Nanobody design against an avian ubiquitin-like domain

This site asks a binder to satisfy several kinds of chemistry at once. Greasy and aromatic side chains need covering, positive charges need partners, and loop backbones need hydrogen bonds to replace those they make with water. The target is a ubiquitin-like domain-containing protein from Neognathae, possibly just one domain of it, and the binder is a nanobody. All structures and binding effects here come from computation, not measurement.

Target sequence: MQFNVFIKTLFGKTFVIPVSLDTSVRELKAKLNAQDPSLLPEMGRLIYGSKQLEDDQTLRYYRVKPESSLYHLRRCK

Starting nanobody: QVQLVQSGGGLVQAGGSLRLSCAASVRISSISLMGWYRQAPGKQRELVADILVGGTTNYADSGKGRFTISRDNAKNTVYLQMNRLKPEDTAVYYCHALDTDNPEINAWGQGTQVTVSS

Folding the sequences together gives this model.
Amino acid sequence: MQFNVFIKTLFGKTFVIPVSLDTSVRELKAKLNAQDPSLLPEMGRLIYGSKQLEDDQTLRYYRVKPESSLYHLRRCK
Amino acid sequence: QVQLVQSGGGLVQAGGSLRLSCAASVRISSISLMGWYRQAPGKQRELVADILVGGTTNYADSGKGRFTISRDNAKNTVYLQMNRLKPEDTAVYYCHALDTDNPEINAWGQGTQVTVSS
């Protein structure tokens, strides 16, 4: 079952990304990079609820709800 | 709406130390991520350090080993301890709070100037 999530940046930009519960966090970052090439997967973190999402886990693992918001942050260099 | 009130900052000579504080209008134990950003004149706002509610910290390379972020849930305050300051650390420092749950929070403090003289 496919649904949308919203990926927000700290400075007001929002991306609408189609996903499923079986989508991995790595795959989600790749989808985000496809919409904005400046958002390199290795340079970003995704925050959902109180958790920073790990690349090898699925959205099911984090119980991500349809139409929910996640925040994209840069990793520190 | 969350309010973040910053204190600390000021003028310090190179090699000196400062401690920045950021007090929140809501319990910080319920906020997913708090952190510090800085912006020097003519530059973009950049992450300095952040800390997850679970205690995991993340530091920018520019301040790694010199800066320490911490949470004090009892005082409802997040701190940035900055040691061995360099002129390159001169910037306006902003506290930030982020939570994606209800209510969604993406709040910034008012900013505090840190000036490091050589």

Numbering is sequential along each chain, with no antibody scheme. Every replacement is in the binder, and each variant is compared with the working design, the best so far.

Q: Binder S32 hydrogen-bonds to the backbone of target G49, and binder L98 rests against target L10, Y71 and L73. Is S32A+L98Y an upgrade or a downgrade?

A: A large predicted downgrade. No reliable bound arrangement emerges. Alanine lacks serine's hydroxyl and tyrosine may crowd the leucine's site, but their effects cannot be separated.

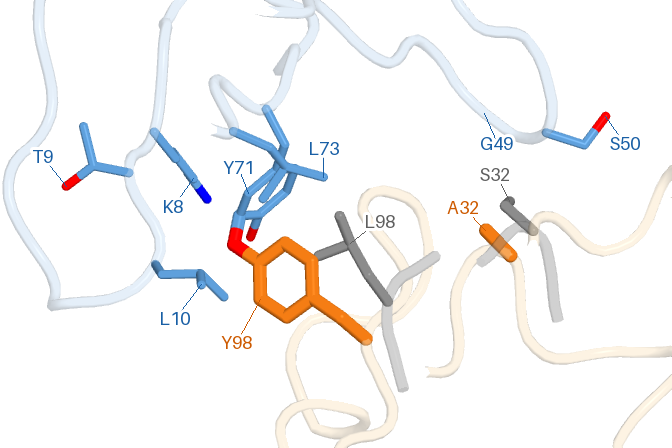
S32A+L98Y near target L10, G49, Y71 and L73, with old side chains gray, new ones orange and target residues blue. Dashes in these pictures mark polar contacts in a single prediction; some don't hold up in repeat predictions, and the text doesn't count them.

Q: Binder N58 touches target C76, while binder L98 covers the hydrophobic patch. Is N58Y+L98Y worth making?

A: Probably not; binding is predicted to fall. The binder's placement becomes uncertain, and either ring could be too bulky.

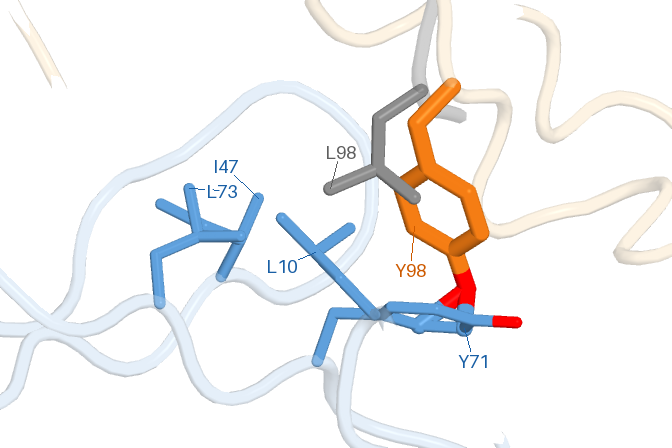
L98Y beside target L10, I47, Y71 and L73.

Q: Binder T100 lies against target I47, Y48 and Y71 and bonds to the G49 backbone. With it and the nearby leucine replaced in L98P+T100I, would the binder hold more firmly?

A: No, far less firmly by prediction. The complex has no dependable geometry. Proline may distort CDR3, the third binding loop, and isoleucine has no hydroxyl to offer.

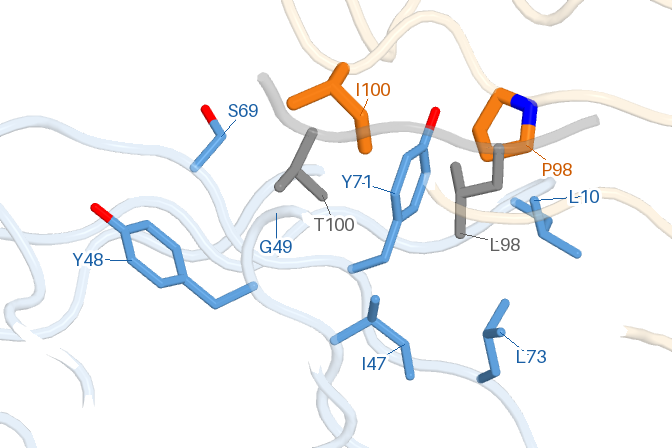
L98P+T100I near target I47, G49, Y71 and L73.

Q: Binder E104 forms a salt bridge with target K8 and both touches and hydrogen-bonds to target Y71. Binder T100 bonds to target G49. Is T100Q+E104D an upgrade or a downgrade?

A: A predicted downgrade. The new contacts are unresolved. Glutamine may be too long for its space, or aspartate too short to reach the lysine.

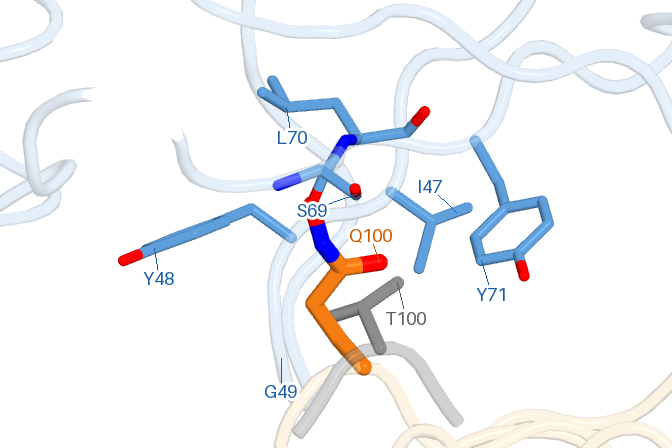
T100Q near target I47, Y48, G49 and Y71.

Q: S32H+L98E replaces the binder's serine at target G49 and its leucine at target L10, Y71 and L73. Is it worth making?

A: Probably not; a steep fall in binding is expected. No convincing fit appears. Burying a charge among hydrophobic groups is a plausible cost, though histidine may contribute.

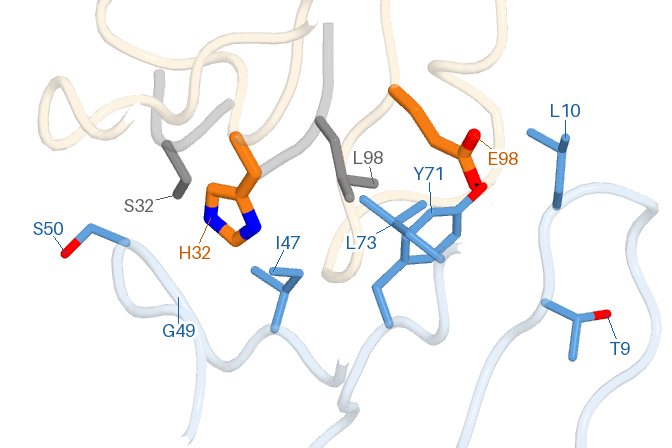
S32H+L98E near target L10, G49, Y71 and L73.

Q: Binder D101 only grazes target G49, whose backbone bonds to binder T100. With T100S+D101N, would the binder hold more firmly?

A: Yes, more firmly in the prediction, and this becomes the working design. Binder S100 keeps the bond but sheds threonine's packing, while N101 still grazes target G49. Binder P103 gains contact with target K8 and a backbone hydrogen bond to target Y71, and binder L98 leaves target L10. Losing a methyl group, a charge or both may let the loop settle differently.

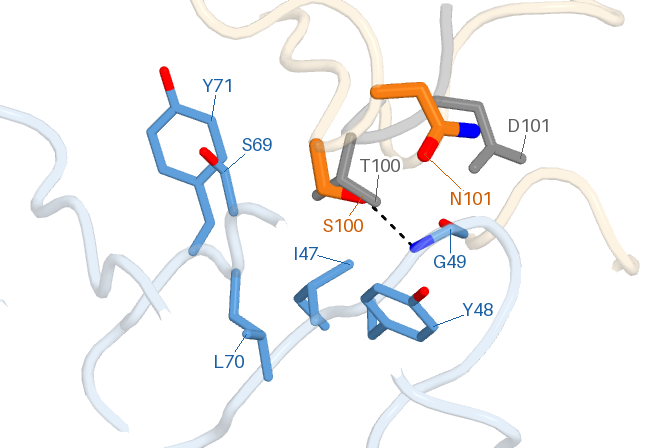
T100S+D101N near target Y48, G49, S69 and Y71.

Q: Binder L98 now touches target Y71 and L73, and binder S100 bonds to target G49. Is L98K+S100M an upgrade or a downgrade?

A: A major downgrade is predicted. The binder cannot be placed reliably. Lysine probably suits the greasy patch poorly, and methionine trades a hydroxyl for bulk.

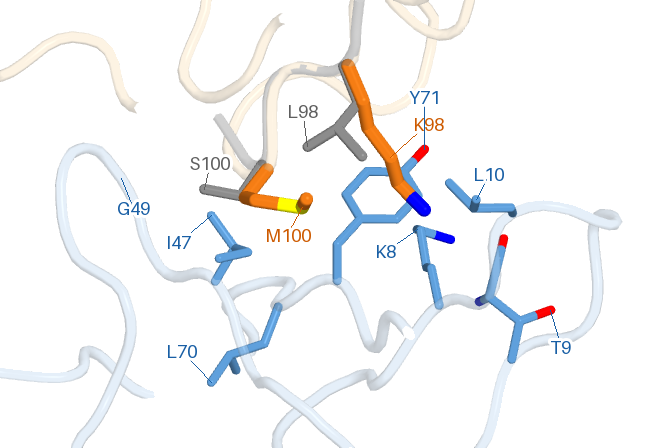
L98K+S100M laid onto the earlier design's pose, near target L10, G49 and Y71.

Q: Binder D99 brushes target Y71, which binder L98 also contacts. Is L98F+D99E worth making?

A: Probably not; predicted binding drops sharply. The bound geometry is unclear. Phenylalanine stays hydrophobic, so shape may matter here, unless the longer acid is responsible.

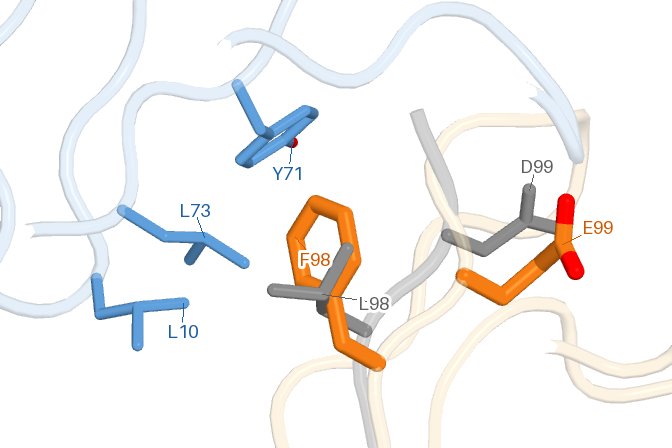
L98F+D99E beside target L10, Y71 and L73.

Q: L98F+S100A changes the binder's leucine at target Y71 and L73 and its serine at target G49. Would it hold more firmly?

A: No, much less firmly as modelled. Again there is no trustworthy arrangement. Phenylalanine is common to this variant and the previous one, which casts suspicion on it, but losing the hydroxyl could also hurt.

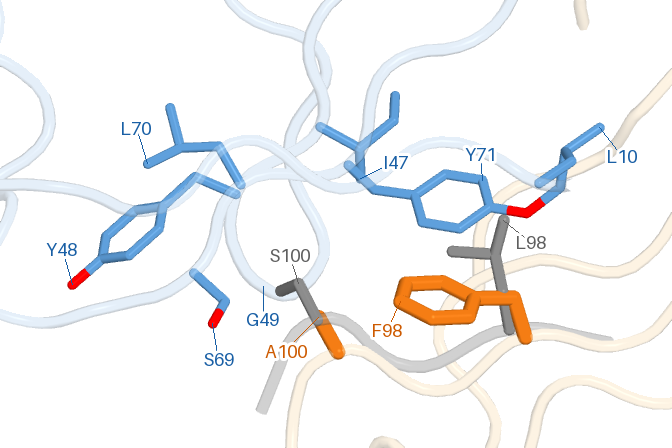
L98F+S100A near target L10, I47, G49 and Y71.

Q: Binder L52 lies against target I47, K51 and Q52, and binder S100 bonds to target G49. Is L52F+S100V an upgrade or a downgrade?

A: A computed downgrade. Binder F52 meets target I47, S50 and Q52. Binder V100 touches target Y48, G49 and Y71 without the hydrogen bond. Binder L98 regains target L10 and binder E104 pairs with target K8, but binder P103 loses its contacts and binder V53 leaves target S50. The added packing may not repay the lost hydrogen bonds.

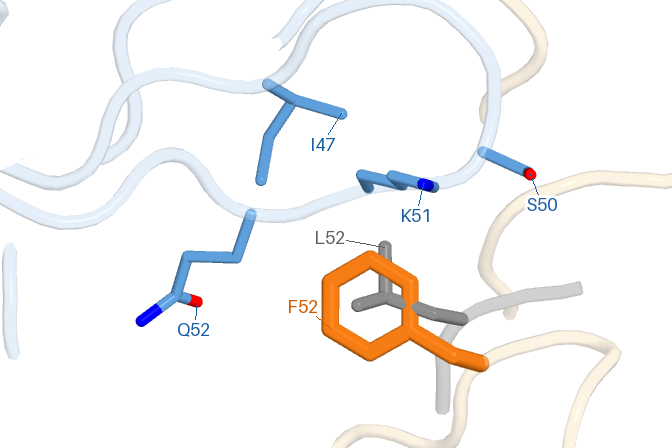
L52F beside target I47, S50, K51 and Q52.

Q: Binder D50 forms a salt bridge with target R45, and binder N58 touches target C76. Is D50M+N58A worth making?

A: Probably not; a large loss of binding is predicted. No clear docking position remains. Methionine cannot balance the arginine's charge, a likely cost, and alanine offers the cysteine less surface.

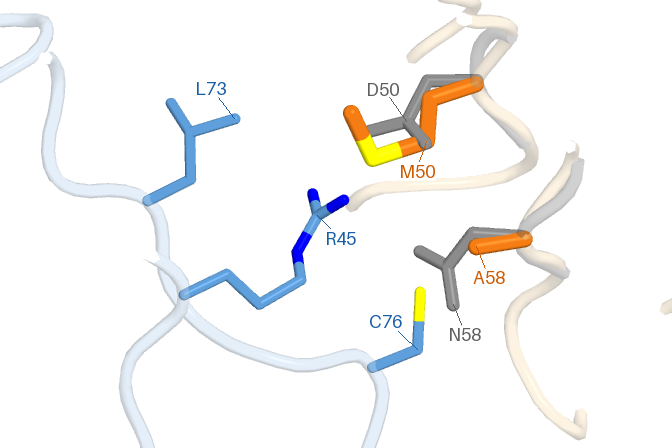
D50M+N58A laid onto the earlier design's pose, near target R45, L73 and C76.

Q: Binder D50 pairs with target R45, while binder D99 makes only slight contact with target Y71. With D50E+D99Y, would the binder hold more firmly?

A: Yes, far more firmly by prediction, and both replacements enter the working design. Binder E50 keeps the salt bridge, and Y99 lies against target G49 and S50. Binder L33 and L98 gain target I47, and L98 recovers target L10. Binder S32 loses its hydrogen bond, and binder L52 leaves target I47 and K51. The longer acid and the new ring may together seat the binder better over the hydrophobic patch.

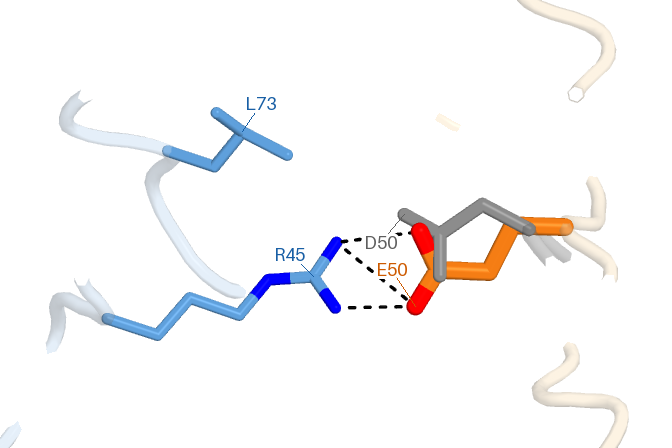
D50E near target R45 and L73.

Q: Binder H96 touches target L10, and binder E104 engages target K8 and Y71. Is H96M+E104D an upgrade or a downgrade?

A: A large downgrade in predicted binding. Binder M96 still touches target L10. Binder D104 bonds to target S69 and stays against target Y71, but loses its salt bridge and its hydrogen bond to the tyrosine. Binder S32 recovers its bond, while binder L33, D61 and Y99 lose contacts. The shorter acid is a plausible cause, though it is not tested alone.

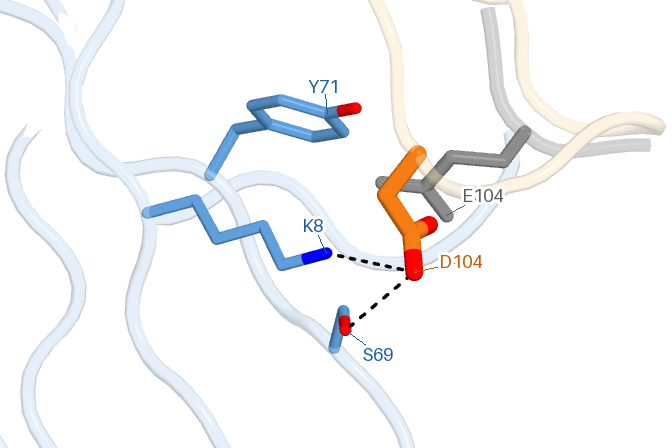
E104D near target K8, S69 and Y71.

Q: Binder L52 now has no lasting target contact, and binder V53 only skims target S50. Is L52F+V53S worth making?

A: Probably, yes. A gain in binding is predicted, and the working design takes both. Binder F52 rests against target Q52, and binder S53 hydrogen-bonds to target S50. A hydroxyl seems to suit this polar edge. L52F also appeared in a losing variant, so its value may depend on the surrounding residues.

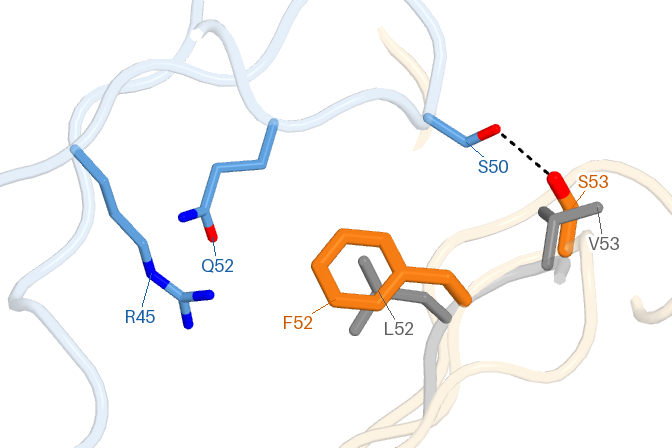
L52F+V53S near target R45, S50 and Q52.

Q: Binder L33 lies against target I47, and binder E50 pairs with target R45. With L33V+E50D, would the binder hold more firmly?

A: No, far less firmly in the model. Binder D50 keeps the salt bridge and binder F52 gains target I47, but binder V33 hardly reaches target I47 and L73. Both replacements shorten a side chain, so reach may matter even when the charge pairing survives.

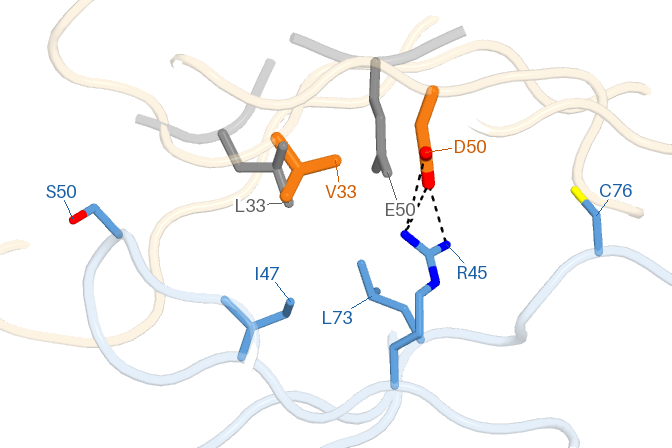
L33V+E50D near target R45, I47 and L73.

Q: Binder S32 now just brushes target S50, and binder N58 touches target C76. Is S32M+N58D an upgrade or a downgrade?

A: Neither; a predicted sideways move, and the working design stays. Both new residues keep the old contacts, and binder N106 gains one with target L10. Position 32 seems peripheral by now, and aspartate closely matches asparagine's shape.

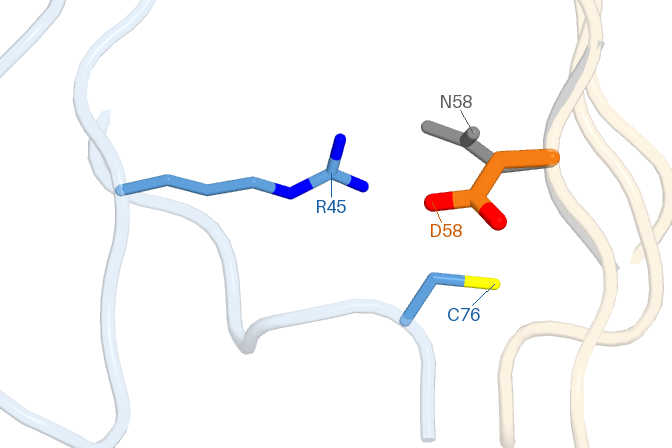
N58D near target R45 and C76.

Q: Binder N101 now sits against target S68 and S69 and bonds to the S69 backbone, while binder N58 touches target C76. Is N58K+N101D worth making?

A: Probably not; binding is predicted to fall. Binder K58 leaves the cysteine and grazes target Q52, and binder D101 merely skims target G49. Binder Q44 gains a hydrogen bond to target R74. Aspartate lacks asparagine's side-chain hydrogen-bond donor, which may explain the lost backbone bond, but the lysine could share the cost.

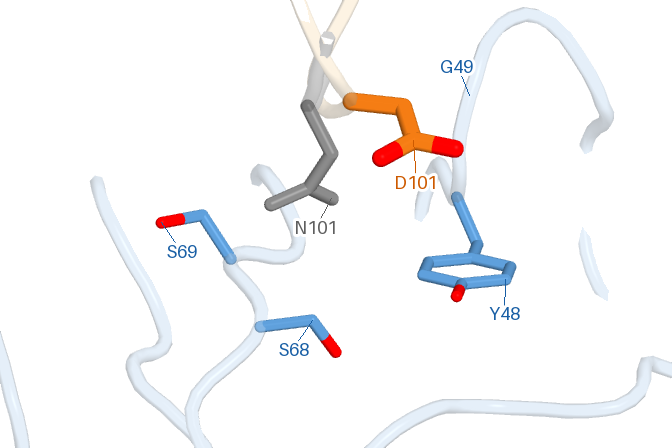
N101D near target Y48, G49, S68 and S69.

The best design overall carries D50E+L52F+V53S+D99Y+T100S+D101N. It is predicted to bind far better than the start, with a confidently modelled interface.

Final nanobody: QVQLVQSGGGLVQAGGSLRLSCAASVRISSISLMGWYRQAPGKQRELVAEIFSGGTTNYADSGKGRFTISRDNAKNTVYLQMNRLKPEDTAVYYCHALYSNNPEINAWGQGTQVTVSS

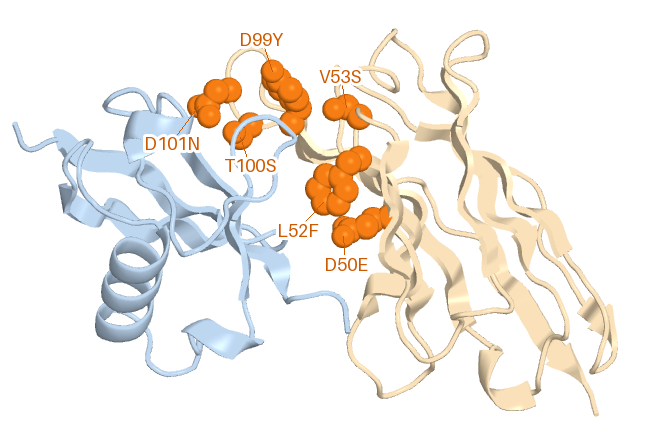
The whole final complex, with the target pale blue, the binder pale orange and side chains that differ from the start as orange spheres.

What does this target want from a binder? Since replacements came in pairs, individual preferences are inferences. The predictions favor leucine at binder position 98, against target L10, I47, Y71 and L73, supported by binder L33 at target I47 and binder Y37, H96 and W108 at target L10. They favor glutamates at binder positions 50 and 104, reaching target R45 and K8.

Along the target's loops, they favor small polar residues: binder S100 bonding to the backbone of target G49 and S69, binder N101 to that of target S69, and binder S53 to target S50. Binder Y99 and F52 add aromatic surface nearby. At the target's tail, binder L47 and an asparagine or aspartate at binder position 58 meet target C76, while binder D61 holds target K77.

The predictions argue against rings or charges at binder position 98, bulk or loss of the hydroxyl at 100, shorter side chains at 33, 50 and 104, and removing the acid that faces target R45.